A binder for this site has to satisfy two kinds of chemistry together: a strand whose backbone offers hydrogen bonds, and a spread of hydrophobic helical surface bordered by charged and polar groups. The target is an SGNH hydrolase-type esterase domain-containing protein from Testudinoidea, and the binder is a 69-residue minibinder.

Target sequence: MLWDQLILMLYAVHACQQPPDIIVVHLGENDLGMLKEVELILSARRDFRLILELFPGINIIWSDMLQRKVWRGAVSKARRYVNREVATFLGTIGGTVISHPGIVYGAAELFREDGVHLSNLDAVMFFTDIKYGIRRCLGT

Starting binder: MTEEEEDEKDLKEISKARILPFGEEFSPSLLDKVEKVAKKGTKKEKKKARFAKRLLKILLKQFFKMMFN

Co-folded model of the target and the binder:
């Protein structure tokens, strides 16, 4: 899924009768190498501002883009740069950032299936990171 | 508070959240990956996997409601 699909999902969530208390955004990995880094960062800033307009008082959480085994140095560098710039922006609007320091490609035991998808252990760790991020956002 | 009580609280708060979008997230294959860890992981890994399984089922229900609403 590419970043340009996020706005459609935001309006779909907004049309629901029960608005969420928290929106977690995990997106942009498929855009790396397709968009210039600045274009992705500007799109993120625009859409985070839209979230605040659609859902006044909502908690916004950014879940950092994950590493991929197939990425070469330039794309890996782009990932780190965009993550840093988005995290900085989130700080200016009171958002929370979830990092995934324990998710590294190639660390899985027997359970890893391919080079693009999360390994079995990485999938479990991803949701563990989300749990702790939501706790942190809510002041625990 | 017990670990079970903490898990129930976490799941309740997460049910009020929306995770948008998640790359390969929210596919049935992701649930199978988490289930494999719940069966074959270390003691700590199995515990995390059982929680992740419950969380992922909640997120899948939210996704289907959004698609068909």
């Amino acid at each position: 899924m590419l970043w340009d699909q996020l706005i459609l999902m935001l309006y779909a969530v907004h049309a629901c009768q029960q608005p969420p208390d928290i929106i977690v955004v995990h997106l942009g990995e498929n855009d790396l190498g397709m968009l210039k880094e600045v274009e992705l960062i500007l799109s993120a800033r625009r859409d985070f501002r839209l979230i605040l307009e659609l859902f006044p008082g909502i908690n916004i959480i950014w879940s950092d883009m994950l590493q991929r085994k197939v990425w070469r140095g330039a794309v890996s560098k782009a990932r780190r740069y965009v993550n840093r710039e988005v995290a900085t922006f989130l700080g200016t609007i009171g958002g929370t950032v979830i990092s995934h320091p324990g998710i590294v490609y190639g660390a899985a035991e027997l359970f890893r299936e391919d080079g693009v998808h999360l390994s079995n252990l990485d999938a479990v760790m991803f949701f563990t990171d989300i749990k702790y991020g939501i706790r942190r956002c809510l002041g625990t | 508070m017990t670990e079970e009580e903490e898990d129930e609280k976490d799941l309740k708060e997460i049910s009020k959240a929306r995770i948008l979008p998640f790359g390969e997230e929210f596919s049935p294959s992701l649930l199978d990956k988490v289930e494999k860890v719940a069966k074959k992981g270390t003691k700590k890994e199995k515990k995390k996997a059982r929680f992740a399984k419950r969380l992922l089922k909640i997120l899948l229900k939210q996704f289907f409601k959004m698609m068909f609403n």

All structures here are computed, and every effect on binding is a prediction drawn from them, with nothing measured.

At the start, the binder's short strand pairs with the target's strand around Ile22 to His26. Its first helix brings acidic side chains to the target's Arg135, while its second and third helices cover the target's Val124 and Phe127. Each variant is built on, and compared with, the best design so far, called the reference. Replacements always refer to binder positions.

L56H, in the third helix, is predicted to be helpful and becomes the reference. Histidine lies against the target's Phe127, as leucine did, but the pose shifts. The binder's Asp7 and Asp10 gain salt bridges to the target's Lys131, and binder Arg18 gains a hydrogen bond to the backbone of target Pro19, while contacts with the target's Asp21 and Leu138 are lost. The benefit may come from this reseating more than from the ring's own contact.

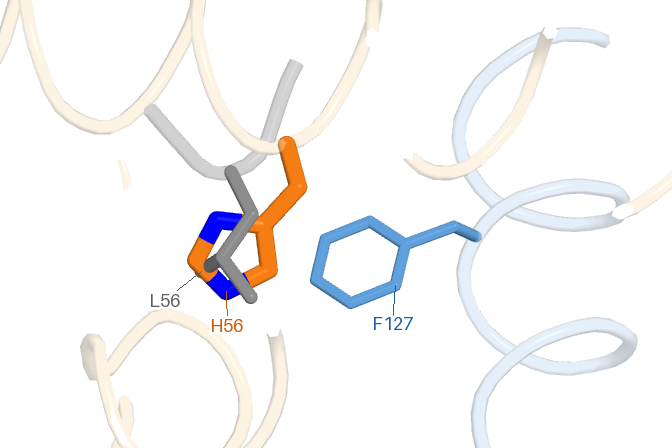
L56H beside the target's Phe127, with the old side chain gray, the new one orange and target residues blue. Here and below, any dashes link polar atoms that lie close in one sampled model; the discussion ignores those that don't recur across predictions.

E6Q+L59V is predicted to be harmful and is dropped. Gln6, in the first helix, still touches the target's Arg135 but lacks the charge for a salt bridge. Leu59 only grazed the target's Phe127, Ile130 and Ile134, and the shorter valine makes no lasting contact. The bridge from binder Asp10 to target Lys131 also goes. Either replacement could be responsible.

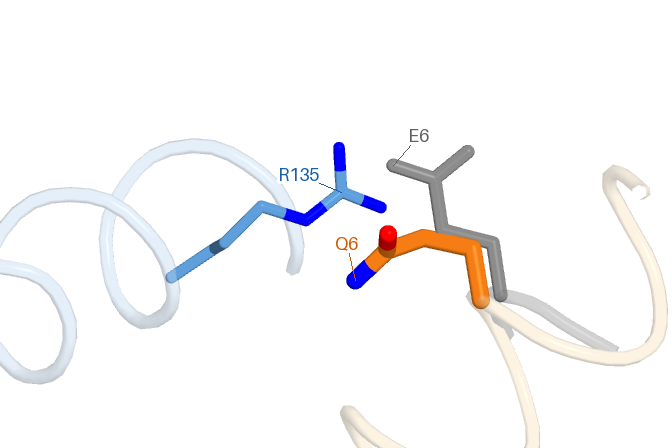
E6Q with the target's Arg135.

For H56Y, the prediction is a harmless exchange, and histidine stays. Tyrosine rests on the same target residue, Phe127, with small packing gains and losses elsewhere. This position seems to accommodate either ring.

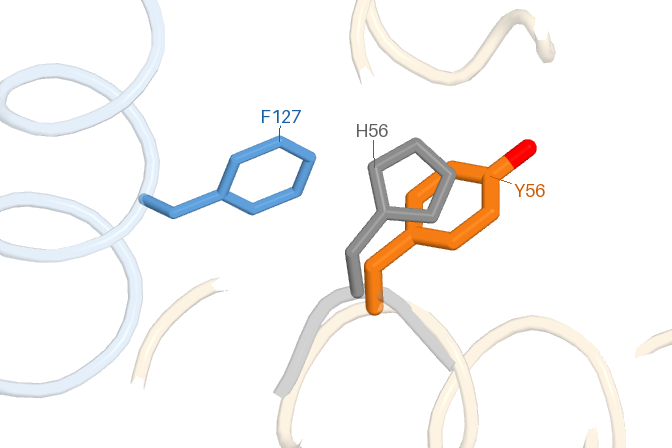
H56Y next to the target's Phe127.

A17R+L30F is predicted to be helpful, and both replacements carry forward. In the loop before the binder's strand, alanine scarcely reached the target's Asp21 and Leu138; arginine lies against both and forms a salt bridge with the aspartate. In the second helix, Phe30 keeps leucine's contacts with the target's Ala123 and Phe127 but loses Leu118. Binder Glu45 also gains a bridge to target Arg112, and binder Glu25 a hydrogen bond to target His26. Fuller packing and charge pairing are plausible causes, but the credit cannot be divided.

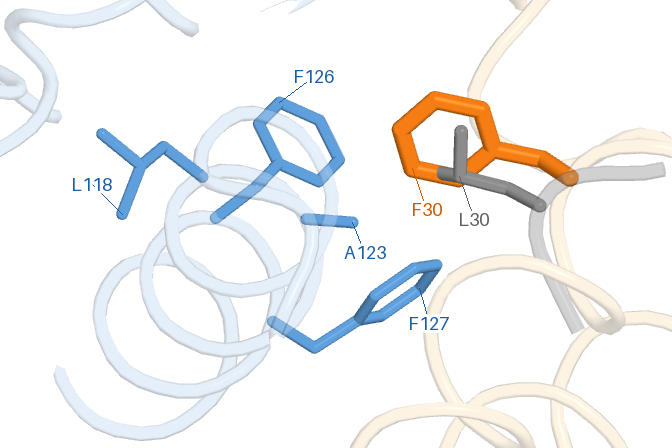
L30F among the target's Leu118, Ala123, Phe126 and Phe127.

R18N+E45D+A49T is predicted to be very harmful, leaving the reference unchanged. Asn18 retains the backbone pairing with the target's Asp21 and Ile22 but loses arginine's hydrogen bond to Pro19. In the third helix, Asp45 gives up both the bridge to target Arg112 and the contact with Leu121. Thr49 touches target Val124 as alanine did, though its branched, polar side chain may fit less well. Weakening separate parts of the interface at once could explain the size of the loss.

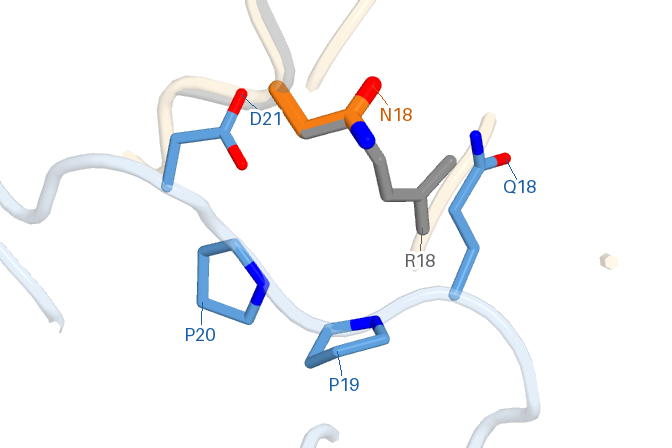
R18N alongside the target's Gln18, Pro19, Pro20 and Asp21.

With V34L+K36E+M66L, the predicted effect is helpful, and this variant becomes the reference. Leu34 presents a larger hydrophobic group to the target residues that valine met, Ala123, Val124 and Phe127. Nearby in the second helix, Lys36 only brushed the target's Asn120, whereas glutamate hydrogen-bonds to it and to the backbone of target His117. Binder Lys33 gains a bond to Asn120 as well. Leu66 keeps methionine's contact with target Pro20. The new hydrogen bonds are the most visible change, although no replacement is isolated.

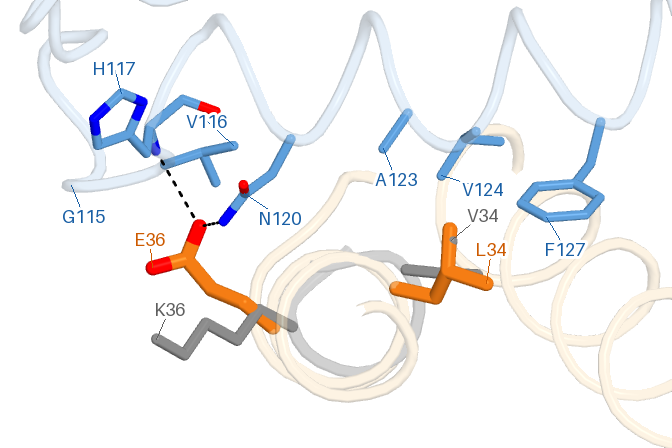
V34L and K36E facing the target's His117, Asn120, Ala123, Val124 and Phe127.

E45D alone is predicted to be harmless and is not adopted. This time aspartate keeps the salt bridge to the target's Arg112, though it loses Leu121 and sits near the like charge of target Asp114. The earlier large loss therefore probably involved R18N or A49T, with the caveat that the reference has since changed.

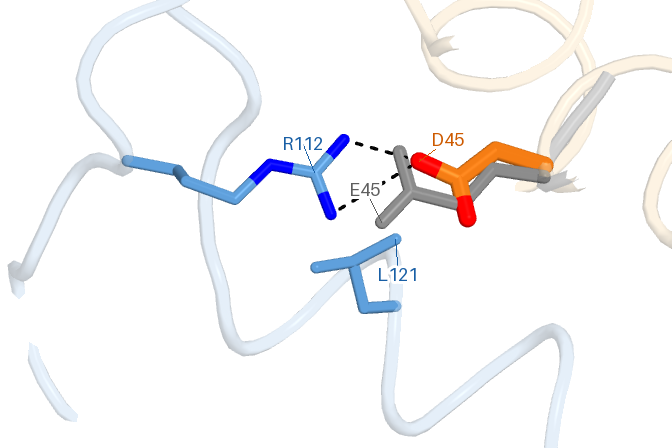
E45D near the target's Arg112 and Leu121.

F22M+F51K is also predicted to be harmless, and the reference stands. On the binder's strand, Met22 preserves the backbone bonds to the target's Val24 and His26 and the contacts with Leu6, Met9 and Leu27, trading Met1 and Gln5 for Ile23. Lys51 loses the contact that phenylalanine made with target Lys131, while binder Asp10 regains its bridge there. A flexible hydrophobic side chain appears able to stand in for the ring at 22.

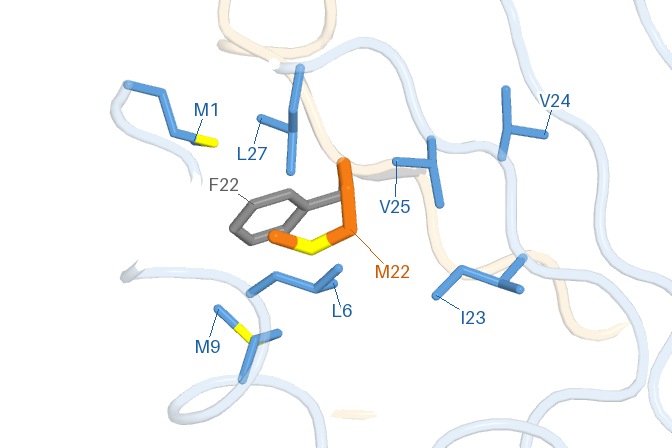
F22M among the target's Met1, Leu6, Met9, Ile23 and Leu27.

D7E+F30Q+E36K comes out as harmless in the prediction and is not kept. Glu7 loses the salt bridge to the target's Lys131, Gln30 retains only a faint contact with target Ala123, and Lys36 forfeits the hydrogen bonds to target His117 and Asn120. Binder Asp10 picks up Lys131, which may compensate in part, but the contacts do not explain why so many losses cost so little.

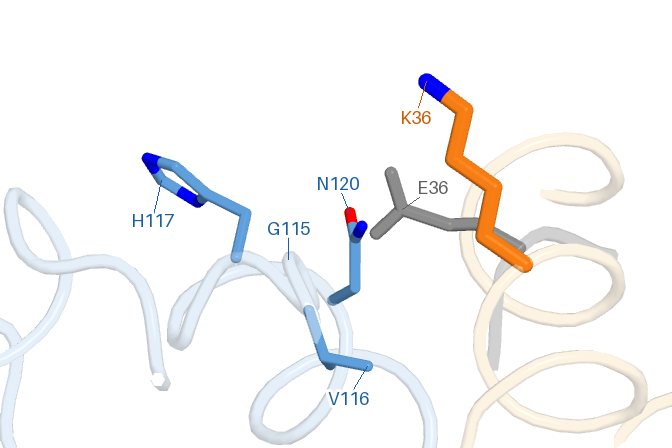
E36K by the target's Gly115, Val116, His117 and Asn120.

E45K is predicted to be harmful, so glutamate remains. Lysine cannot form the salt bridge with the target's Arg112 and hardly reaches Leu121. Hydrogen bonds from binder Glu25 and Lys33 disappear too. Since aspartate on its own is tolerated, the likely reading is that this position benefits from a negative charge facing the arginine.

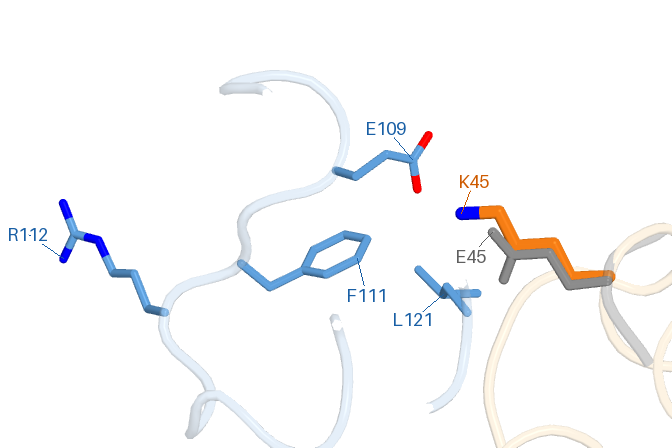
E45K with the target's Glu109, Phe111, Arg112 and Leu121.

The prediction for R18I+H56W is harmful, and neither replacement is retained. Ile18 maintains the backbone pairing but loses the hydrogen bond to the target's Pro19 and the packing against Asp21. Trp56 still meets target Phe127, although its bulk may matter, as binder Ala52 loses touch with target Val124. Both variants that remove Arg18 fare worse, which suggests a role for it, but each carries other replacements.

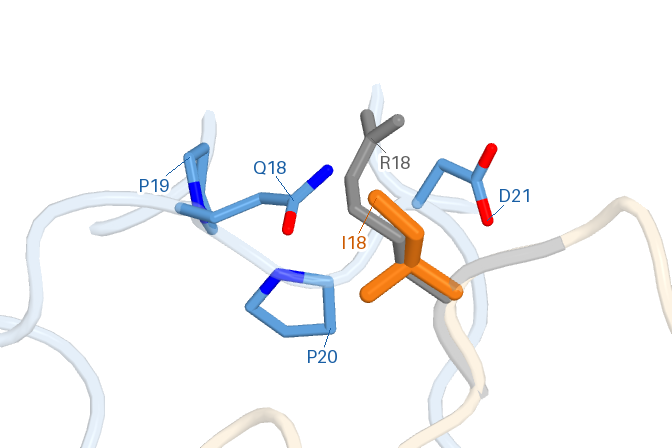
R18I beside the target's Gln18, Pro19, Pro20 and Asp21.

E6Q+E25D is predicted to be harmless, with no change of reference. Gln6 again gives up the salt bridge to the target's Arg135. In the loop after the binder's strand, Asp25 exchanges a hydrogen bond to target His26 for simple contact, stays against Phe126 and no longer crowds the like-charged target Glu29. The bridge from position 6 may be dispensable, casting suspicion on L59V in the earlier pair, unless relief of repulsion masks its loss here.

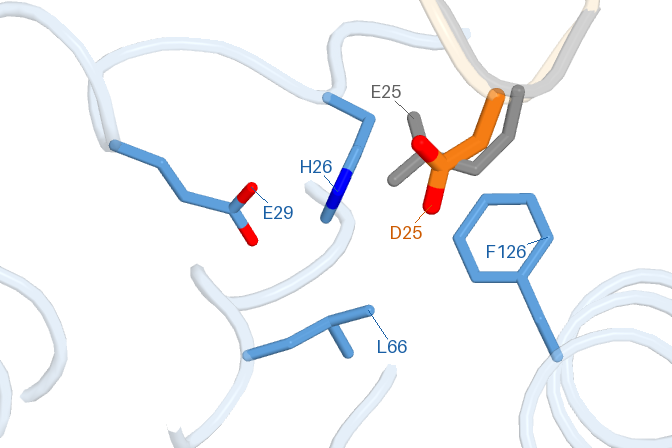
E25D amid the target's His26, Glu29, Leu66 and Phe126.

R17H+F30I is predicted to be harmless and is set aside. His17 replaces the salt bridge to the target's Asp21 with a hydrogen bond, keeps Leu138 and adds Ile22. Ile30 covers the target's Ala123 and Phe127 as phenylalanine did. Several hydrogen bonds lapse elsewhere, but the preserved packing seems sufficient.

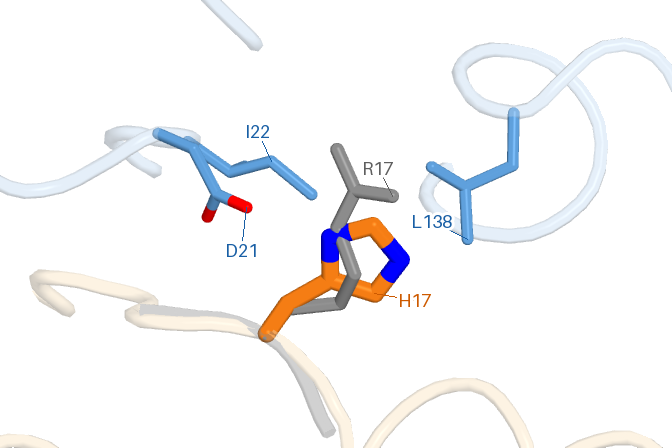
R17H with the target's Asp21, Ile22 and Leu138.

Near the end of the third helix, M67L is predicted to be harmless, and methionine stays. Leucine keeps the contact with the target's Met9 and adds Val13. Either hydrophobic side chain appears to suit this patch, and the extra contact brings no evident gain.

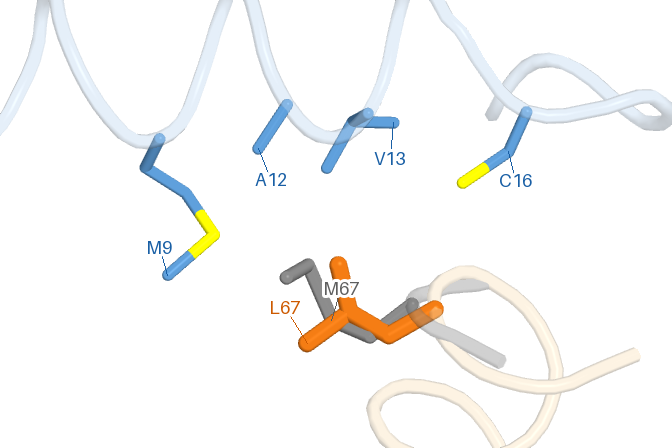
M67L against the target's Met9, Ala12, Val13 and Cys16.

E25N, too, is harmless by prediction and is not carried forward. Asparagine touches the target's His26 and Phe126, shedding both the hydrogen bond to the histidine and the repulsion from target Glu29. As with aspartate, these effects may cancel, or both may be minor.

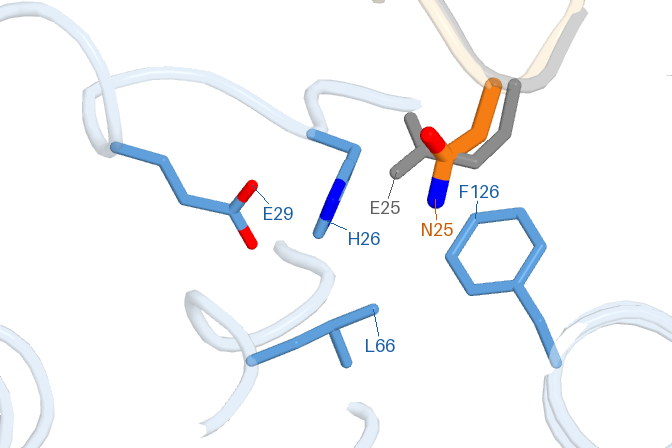
E25N near the target's His26, Glu29, Leu66 and Phe126.

Shortening an acid with E36D is predicted to be harmless; the reference keeps glutamate. Aspartate still hydrogen-bonds to the target's Asn120 but no longer bonds to the backbone of His117. That bond seems to add little, in keeping with the tolerated variant carrying lysine here.

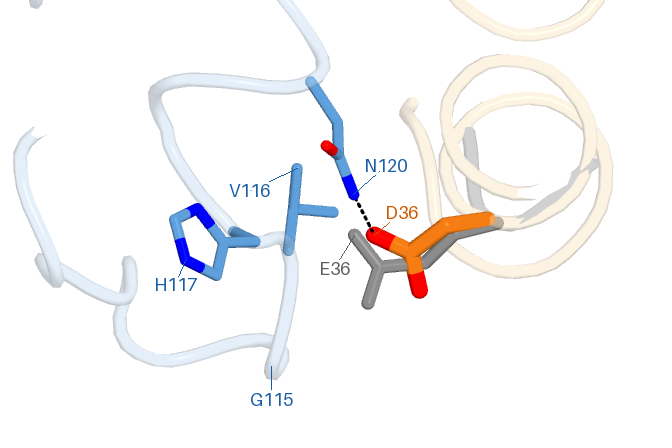
E36D facing the target's Gly115, Val116, His117 and Asn120.

R17W is predicted to be harmless, and arginine remains. Tryptophan lies against the target's Asp21 and Leu138 without a salt bridge, while binder Asp10 regains its bridge to target Lys131. Arginine, histidine and tryptophan all cover these two residues, so reach may matter more than charge at position 17.

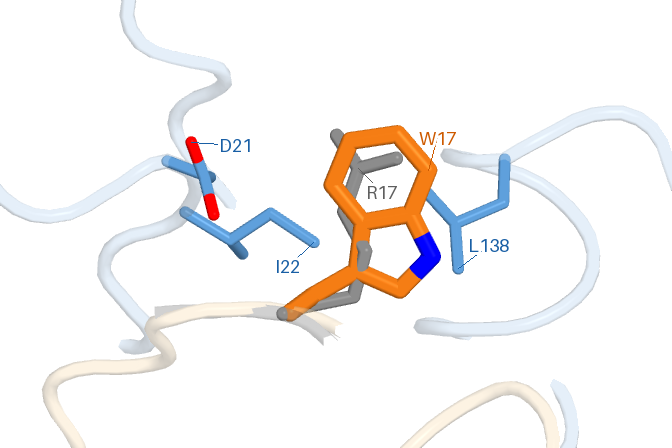
R17W beside the target's Asp21, Ile22 and Leu138.

F26H+K33N+L34N is predicted to be very harmful and is discarded. Phe26 sat among the target's Val24, Phe126, Phe127 and Ile130, whereas histidine holds no stable contact. Asn33 stays by target Asn120 but loses Ser119 and Ala123. Asn34 only skims the target's Ala123 and Val124 and leaves Phe127. Stripping two hydrophobic side chains from the same nonpolar face is the likeliest cause, though the individual shares are unknown.

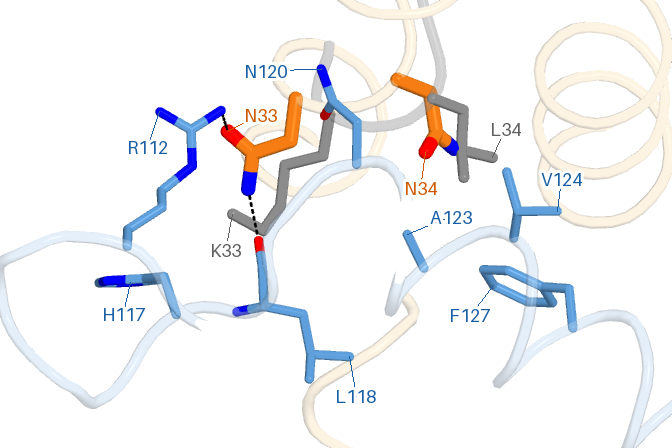
K33N and L34N opposite the target's Asn120, Ala123, Val124 and Phe127.

The best design overall is the reference reached with V34L+K36E+M66L, which also carries L56H and A17R+L30F. It is predicted to be far better than the start, with a confidently modelled interface.

Final binder: MTEEEEDEKDLKEISKRRILPFGEEFSPSFLDKLEEVAKKGTKKEKKKARFAKRLHKILLKQFFKLMFN

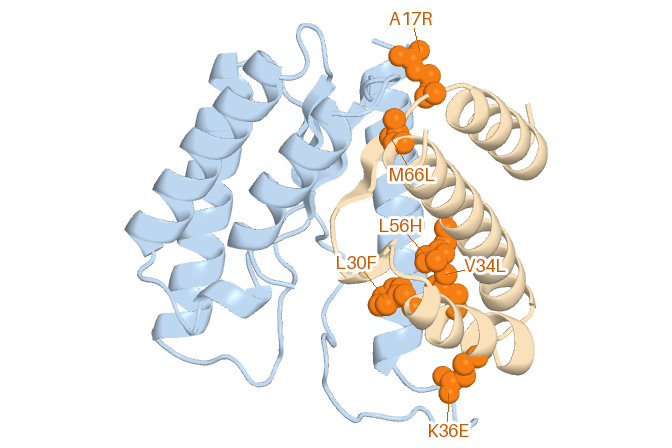
The final complex, with the target pale blue, the binder pale orange and side chains that differ from the start as orange spheres.

The predictions favor a binder that pairs its backbone with the target's strand and covers the neighbouring hydrophobic surfaces. Binder positions 18, 20 and 22 supply the pairing, with phenylalanine or methionine at 22 reaching the target's Leu6, Met9 and Leu27. Around target Phe127, the favored arrangement is phenylalanine at 26, leucine at 34 and a ring such as histidine or tyrosine at 56. Position 30 is more forgiving.

At the margins, the models favor an acid at 45 opposite target Arg112, arginine at 18 beside target Pro19, and a side chain at 17 large enough to reach target Asp21 and Leu138. Acids on the first helix complement the target's Lys131 and Arg135, although individual bridges appear interchangeable, and positions 25, 36 and 67 tolerate the alternatives tried. The clearest single change to avoid is a positive charge at 45. On the less direct evidence of combined replacements, the predictions also argue against making 26 and 34 polar while shortening Lys33, removing Arg18, or trimming Leu59.